# Mutations in a minibinder against an Oxalobacteraceae DUF2170 protein

The target is a DUF2170 domain-containing protein from Oxalobacteraceae.

Target sequence: MDEVMGRMLAIERALSAQVGSLSVSANLLAPSEPDGVPVMRMCIEGQEEIPVFVTASPQQVLCICYLWTEREVRPERRAEMLEAMMDLNIAIPLSNFGRIGEHYVIFGALAADAAPDSIATDVAMAADNALEALEVFNEFLL

Starting binder sequence: MLTLREFLRDPRFRIYHSELSFMKSQGMSEEEIRRVFDAMVEEFKDEMSPEIERMLYRMFLRR

Computed backbone of the complex, before any changes:
Amino acid sequence: MDEVMGRMLAIERALSAQVGSLSVSANLLAPSEPDGVPVMRMCIEGQEEIPVFVTASPQQVLCICYLWTEREVRPERRAEMLEAMMDLNIAIPLSNFGRIGEHYVIFGALAADAAPDSIATDVAMAADNALEALEVFNEFLL
Amino acid sequence: MLTLREFLRDPRFRIYHSELSFMKSQGMSEEEIRRVFDAMVEEFKDEMSPEIERMLYRMFLRR
């Protein structure tokens, strides 16, 4: 726990420095089961509507923004939306579209031992990409 | 009262949407998810129609 807290604080400091604001917050979401992975929820002032969830497992670090659910997608536009996501996955910097169950996400993946500066860069980029996705994909949603 | 389209795009709702989506995607218990859901309903009590509440319930609390 202390090592996880230390890593979280290092990421928070790096993020604050990169975005030029001291108004960055991080919360540690402790796992509810013994084999759960702790999750850091990070928010940038002015972008609180798009928190970034950071998990650090033995295999990788993931930075995840939740976008919309299947229930929010116009059914007649779903195939077109999926094709657009596939096409944009090459162009989106440092993040990609994905789906976790019924939840569409923007996510970035880094090495399990990624430095705090690298994670912070990915967090900021994921938030920016998620906000852009919400705007660009609005036509496919309810 | 907000329309569905206005509600789904409200910045305050976006915060709840992200939290509820995270919790459900991680398989957290219905009780934990319900607590956040109920807080959302209370915050929007004068703005959320029963139809919107039912849609959100199906989205985050129904299997």

All structures and effects on binding described here are computed predictions, not laboratory measurements.

## Trial 1: K24->V

Binder K24, in helix 2, makes only glancing contact with target H103. Valine here is predicted to be harmless but no help, so the starting design remains the baseline. V24 rests against H103, and binder R58 gains contact with target R71. This extra packing apparently adds little.

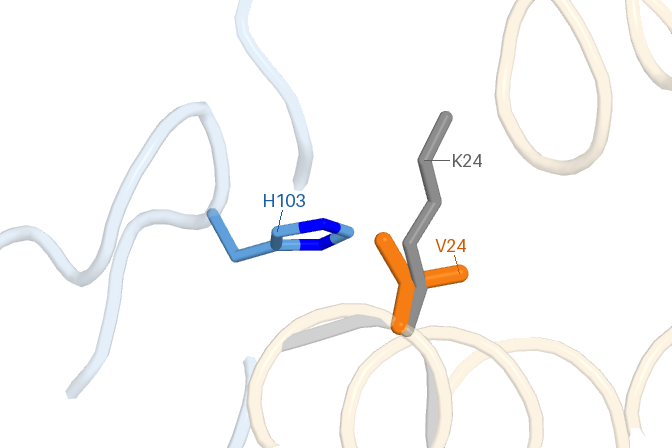
K24->V beside target H103, with the old side chain in gray, the new one in orange and target residues in blue. Only one of the repeated predictions is pictured each time, with dashes for its possible hydrogen bonds; the text counts only contacts that most of the models share.

## Trial 2: P11->K

Binder P11, early in helix 2, grazes target E49. The lysine variant scores far below the baseline and is discarded. K11 forms salt bridges with target E48 and E135, but hydrogen bonds disappear between binder R5 and the target L142 backbone, and between binder S21 and target H103. Proline restricts the backbone, and may hold the start of this helix in a shape that matters more than the added charge pairing.

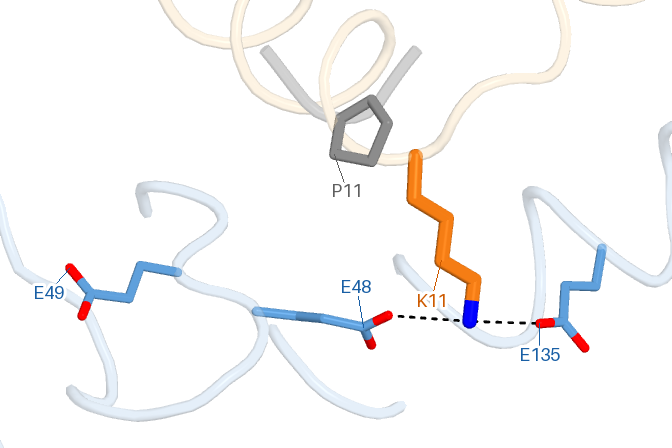
P11->K with target E48, E49 and E135.

## Trial 3: L8->K and F60->T

Binder L8, in helix 1, lightly contacts target E72 and L142, while binder F60, in helix 4, just reaches target T69. With both mutations, predicted binding is much weaker, and neither is kept. The variant cannot be placed reliably on the target, so its contacts offer no explanation. Either hydrophobic residue might support the binder's own fold, but their effects cannot be separated.

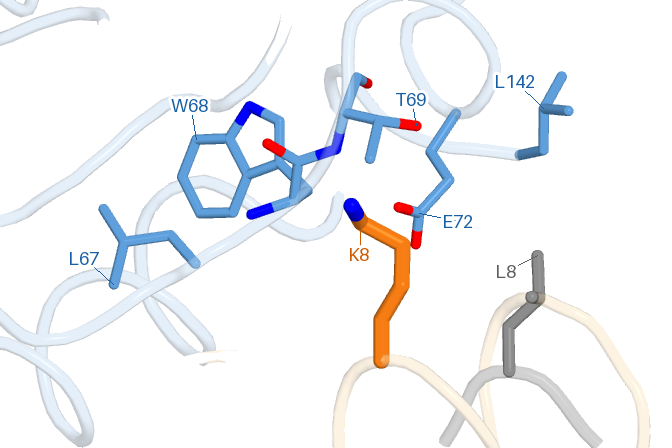
L8->K overlaid on the baseline pose, with target L67, W68, T69, E72 and L142.

## Trial 4: F22->G

Binder F22, in helix 2, lies against a hydrophobic patch formed by target L29, V39, F53 and Y66. The glycine variant ranks far worse, has no dependable bound position and is dropped. Removing the ring probably leaves the patch uncovered, and glycine may also loosen the helix.

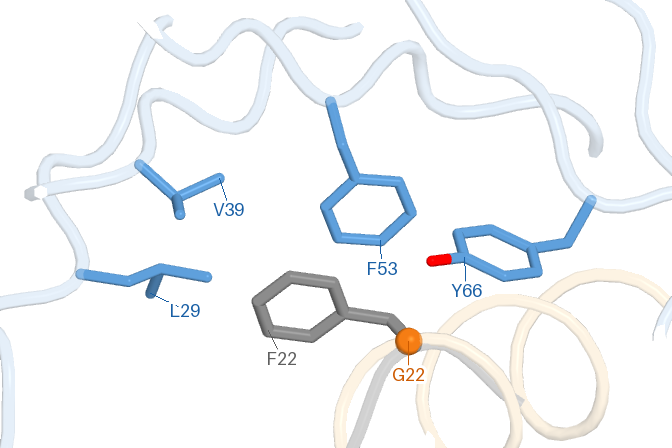
F22->G overlaid on the baseline pose, with target L29, V39, F53 and Y66.

## Trial 5: L8->R and P11->M

Both binder residues make marginal contacts, L8 with target E72 and L142, and P11 with target E49. The pair is predicted to be harmful, and the baseline stands.

R8 forms a salt bridge with target E72, lies against L141 and hydrogen-bonds to the L142 backbone. M11 meets target E48, I50 and L131. Meanwhile, binder R5 and R9 lose their hydrogen bonds to the target's C-terminal region. New contacts evidently do not guarantee a gain, and this trial alone cannot assign the loss to either mutation.

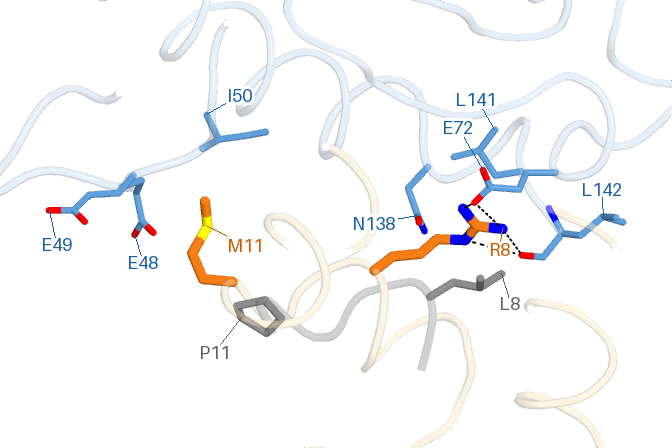
L8->R and P11->M with target E48, E49, I50, E72, N138, L141 and L142.

## Trial 6: R14->Y and F60->T

Binder R14, in helix 2, contacts target E49 and L134 and donates a hydrogen bond to the L67 backbone. Binder F60 skims target T69. This combination scores far below the baseline and is rejected. Its placement on the target is uncertain. Losing arginine's charge beside an acidic surface is a plausible cause, but F60->T, shared with trial 3, could also be responsible.

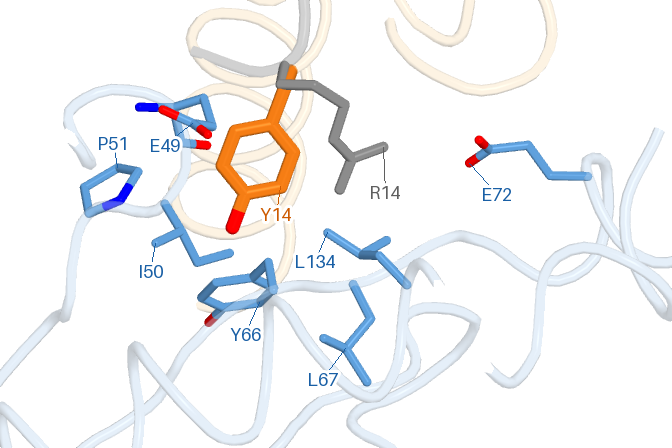
R14->Y overlaid on the baseline pose, with target residues including E49, L67, E72 and L134.

## Trial 7: I15->N

Binder I15, in helix 2, sits against target E48 and E49. Predicted binding is much weaker with asparagine, so isoleucine stays. No trustworthy bound arrangement emerges. Although its partners are acidic, isoleucine probably covers their nonpolar portions, a role poorly suited to a polar residue that is also less favorable in a helix.

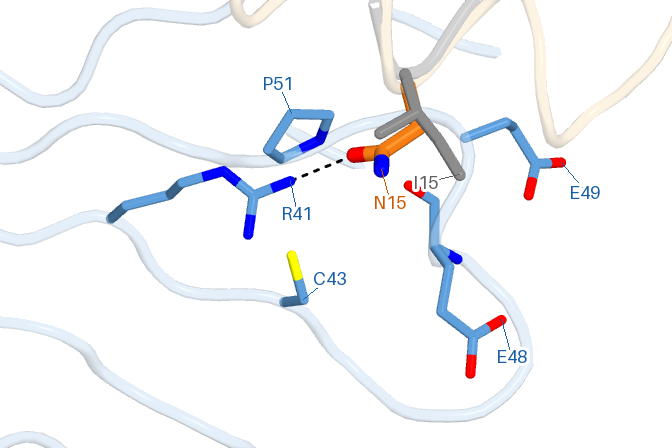
I15->N with target R41, C43, E48, E49 and P51.

## Trial 8: E19->K

Binder E19, in helix 2, forms a salt bridge with R41 on a target strand. Reversing its charge is predicted to be very harmful, and the mutation is not retained. The variant has no well-defined place on the target. The likely reason is that lysine replaces attraction to R41 with repulsion.

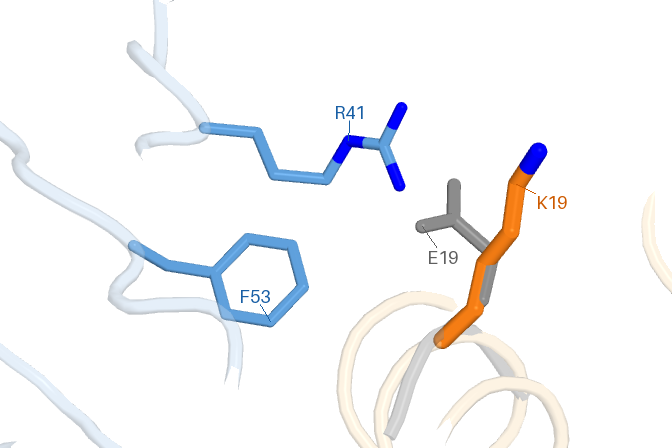
E19->K overlaid on the baseline pose, with target R41 and F53.

## Trial 9: L8->R

Binder L8, with its slight contacts to target E72 and L142, now changes alone. The variant ranks better and becomes the baseline.

As in trial 5, R8 pairs with target E72, leans on L141 and hydrogen-bonds to the L142 backbone. Binder R5 shifts its backbone hydrogen bond from target L142 to N138, while binder R9 gives up its bonds to both. Arginine's long side chain and branched, charged tip seem well suited to linking E72 with the target's C-terminus. The comparison also implicates P11->M in the trial 5 loss, since that is the only difference between these variants.

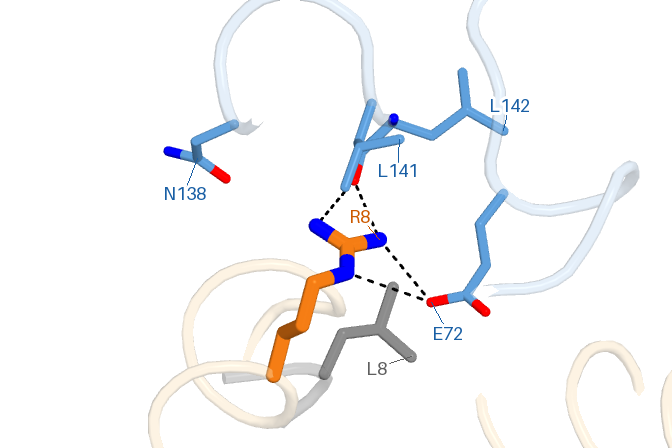
L8->R with target E72, N138, L141 and L142.

## Trial 10: E19->D and M28->Y

Binder E19 lies against target R41 and forms a salt bridge with it. Binder M28, in the loop after helix 2, contacts target S32. Together the mutations are predicted to be helpful, and both join R8 in the baseline.

The shorter D19 preserves the salt bridge. Y28 still contacts target S32 and adds a hydrogen bond to the A30 backbone, while the backbone of binder Q26 gains one to target S32. Firmer attachment to this target loop may explain the gain, but neither mutation is tested alone.

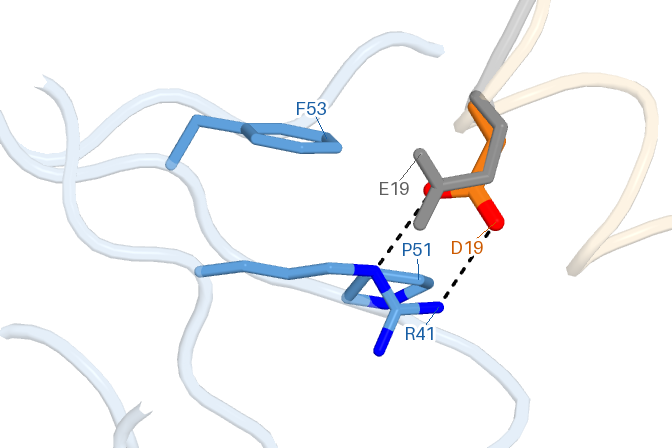
E19->D with target R41, P51 and F53.

## Trial 11: R8->M and F22->L

Binder R8 engages target E72, L141 and L142, and binder F22 covers target L29, V39, F53 and Y66. The double mutant scores below the baseline and is set aside. M8 touches E72 but makes neither the salt bridge nor the backbone hydrogen bond. L22 keeps most of the hydrophobic patch but no longer reaches L29. Either loss could contribute, as could the broken salt bridge between binder R14 and target E49.

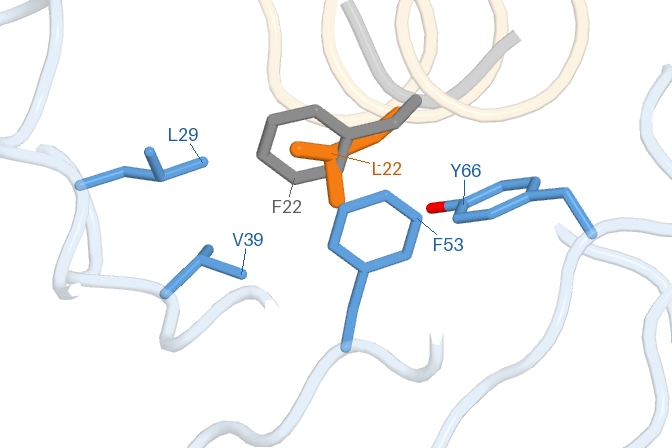
F22->L with target L29, V39, F53 and Y66.

## Trial 12: R5->Y and R14->W

Binder R5, in helix 1, hydrogen-bonds to target N138 and the L141 backbone, although it lies near the like charge of target R74. In this baseline, binder R14 contacts target L134 and forms salt bridges with E49 and E135. The variant ranks far worse, so both arginines stay.

Y5 merely rests against target N138, and W14 settles among target I50, A130, L131 and L134. Added nonpolar contact appears not to compensate for the lost hydrogen bonds and salt bridges, though each mutation's share is unknown.

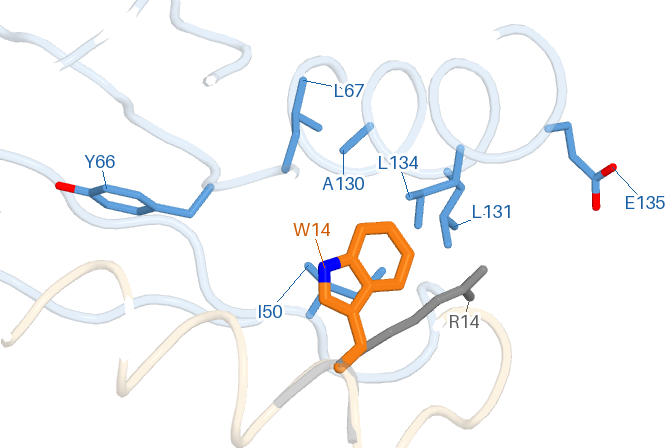
R14->W with target residues including I50, A130, L131, L134 and E135.

## Trial 13: S21->D and G27->L

Binder S21, in helix 2, fits against target Y66 and H103, and binder G27, in the following loop, brushes target S32. Predicted binding is weaker for this pair, leaving the baseline unchanged.

D21 keeps the same neighbors but brings a negative charge near target E72, while L27 makes only faint contact with target E33. Repulsion is one possible cause. Another is the loss of glycine, which allows loop conformations that leucine adopts poorly.

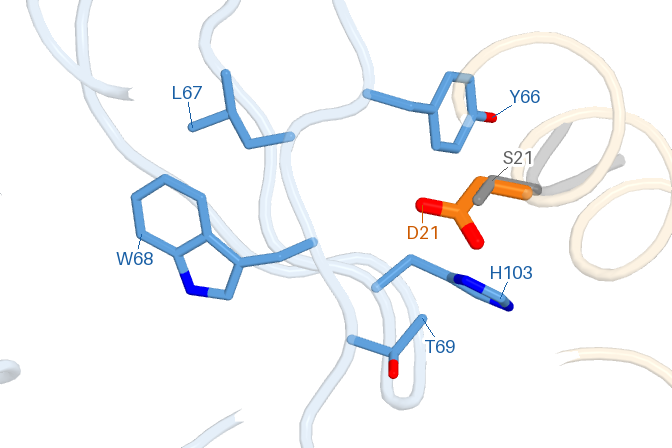
S21->D with target Y66, L67, W68, T69 and H103.

## Trial 14: S21->Y and R62->D

Binder S21 again starts beside target Y66 and H103, while R62, in the binder's tail, is at the edge of contact with target R71. The result scores below the baseline and is not carried forward.

Y21 extends its contacts to target W68, T69 and E72, hydrogen-bonding to the last, and the D62 backbone bonds to target R71. However, packing is lost between binder H17 and target E72, and between binder M59 and target R71. The large ring may displace its neighbors, although the charge reversal in the tail could also matter.

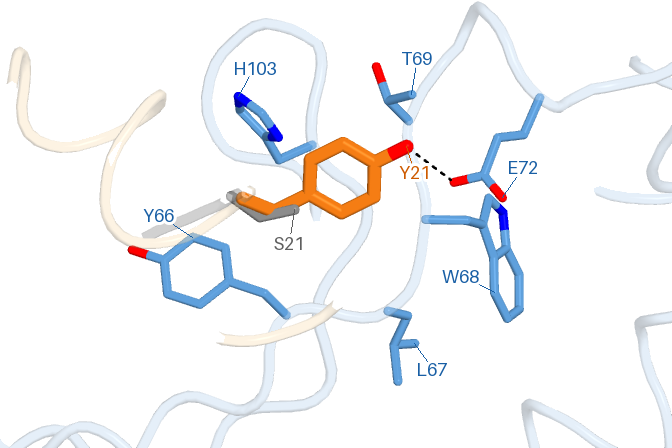
S21->Y with target Y66, L67, W68, T69, E72 and H103.

## Trial 15: F22->M

Binder F22 spans target L29, V39, F53 and Y66. Methionine ranks about level with it, and the baseline keeps phenylalanine. M22 loses L29 but holds the rest of the patch, and binder Q26 gains contact with target V39. This suggests that hydrophobic bulk matters more here than an aromatic ring. Leucine touches the same residues in trial 11, which hints that R8->M contributes to that decline.

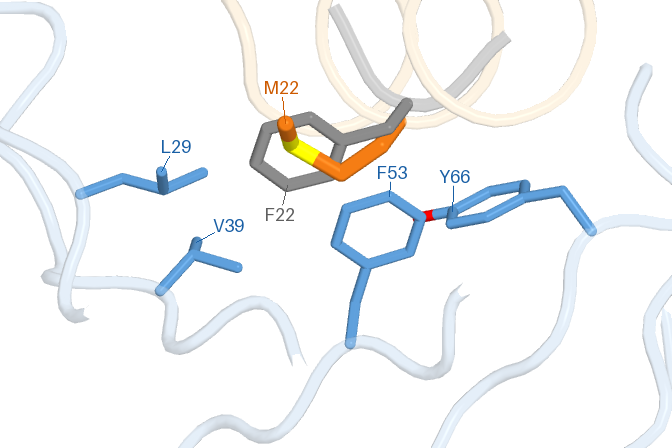
F22->M with target L29, V39, F53 and Y66.

## Trial 16: R8->E

Binder R8 pairs with target E72, contacts L141 and hydrogen-bonds to the L142 backbone. Glutamate is predicted to be harmful and is rejected. E8 loses these interactions and places a like charge near E72, while binder L4 parts from target L142. Binder R5 regains its bond to the L142 backbone, apparently without making up the difference. The result supports a role for charge complementarity at binder position 8.

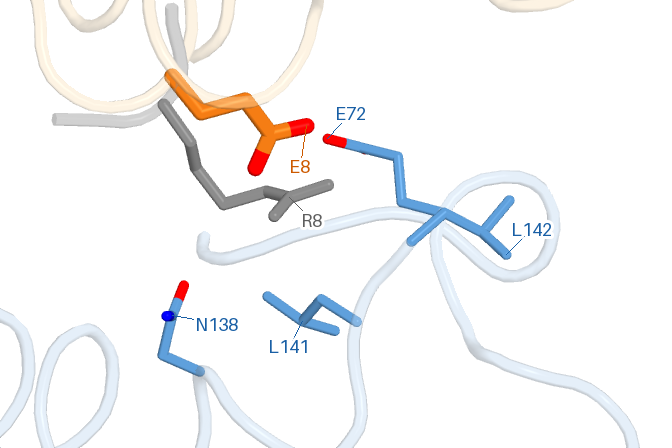
R8->E with target E72, N138, L141 and L142.

## Trial 17: R14->H

Binder R14 bridges the charges of target E49 and E135 and lies against L134. With histidine, predicted binding is weaker, so arginine is retained. H14 keeps only the L134 contact, and binder P11 and I15 lose their packing against target E49 and E48, respectively. Histidine is shorter and mostly uncharged at neutral pH, which probably prevents it from linking the glutamates.

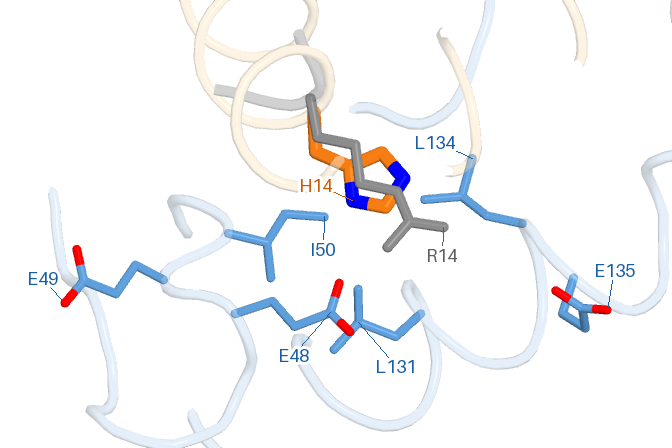
R14->H with target E48, E49, I50, L131, L134 and E135.

## The design with L8->R, E19->D and M28->Y

The best design overall comes from trial 10 and carries L8->R, E19->D and M28->Y. It ranks far better than the starting binder, and its interface is predicted with confidence.

Final binder sequence: MLTLREFRRDPRFRIYHSDLSFMKSQGYSEEEIRRVFDAMVEEFKDEMSPEIERMLYRMFLRR

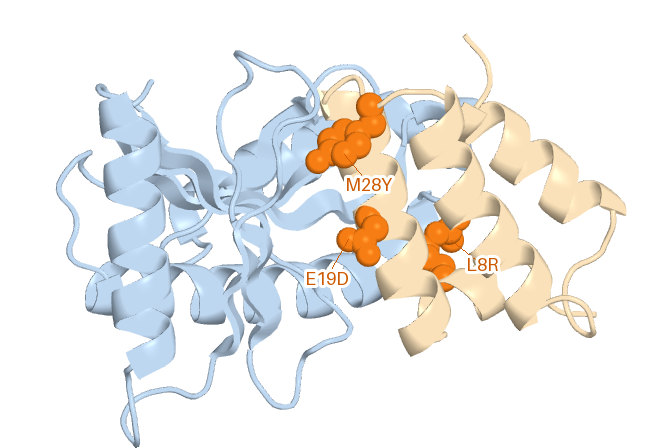
The final complex, with the target in pale blue, the binder in pale orange and side chains that differ from the start as orange spheres.

## What the predictions favor

The predictions favor an interface carried mainly by binder helix 2. Position 22 needs a large hydrophobic side chain, phenylalanine or methionine, over target V39, F53 and Y66. Binder position 19 suits an acidic residue facing target R41, and position 14 suits arginine between target E49 and E135. At binder position 15, nonpolar isoleucine is preferred against target E48 and E49.

In binder helix 1, arginine at position 8 is favored for reaching both target E72 and the target's C-terminus. At the other end of helix 2, binder Y28 hydrogen-bonds to the target loop at A30, though its predicted benefit is seen only together with D19.

The clearest changes to avoid in the binder are charge reversal at position 8 or 19, glycine at 22, asparagine at 15, histidine at 14, and replacement of P11 by lysine or methionine, even though both add contacts. The evidence against large aromatics at 5 and 14, an acidic or bulky residue at 21, and threonine at 60 is less direct, because each appears only alongside another mutation.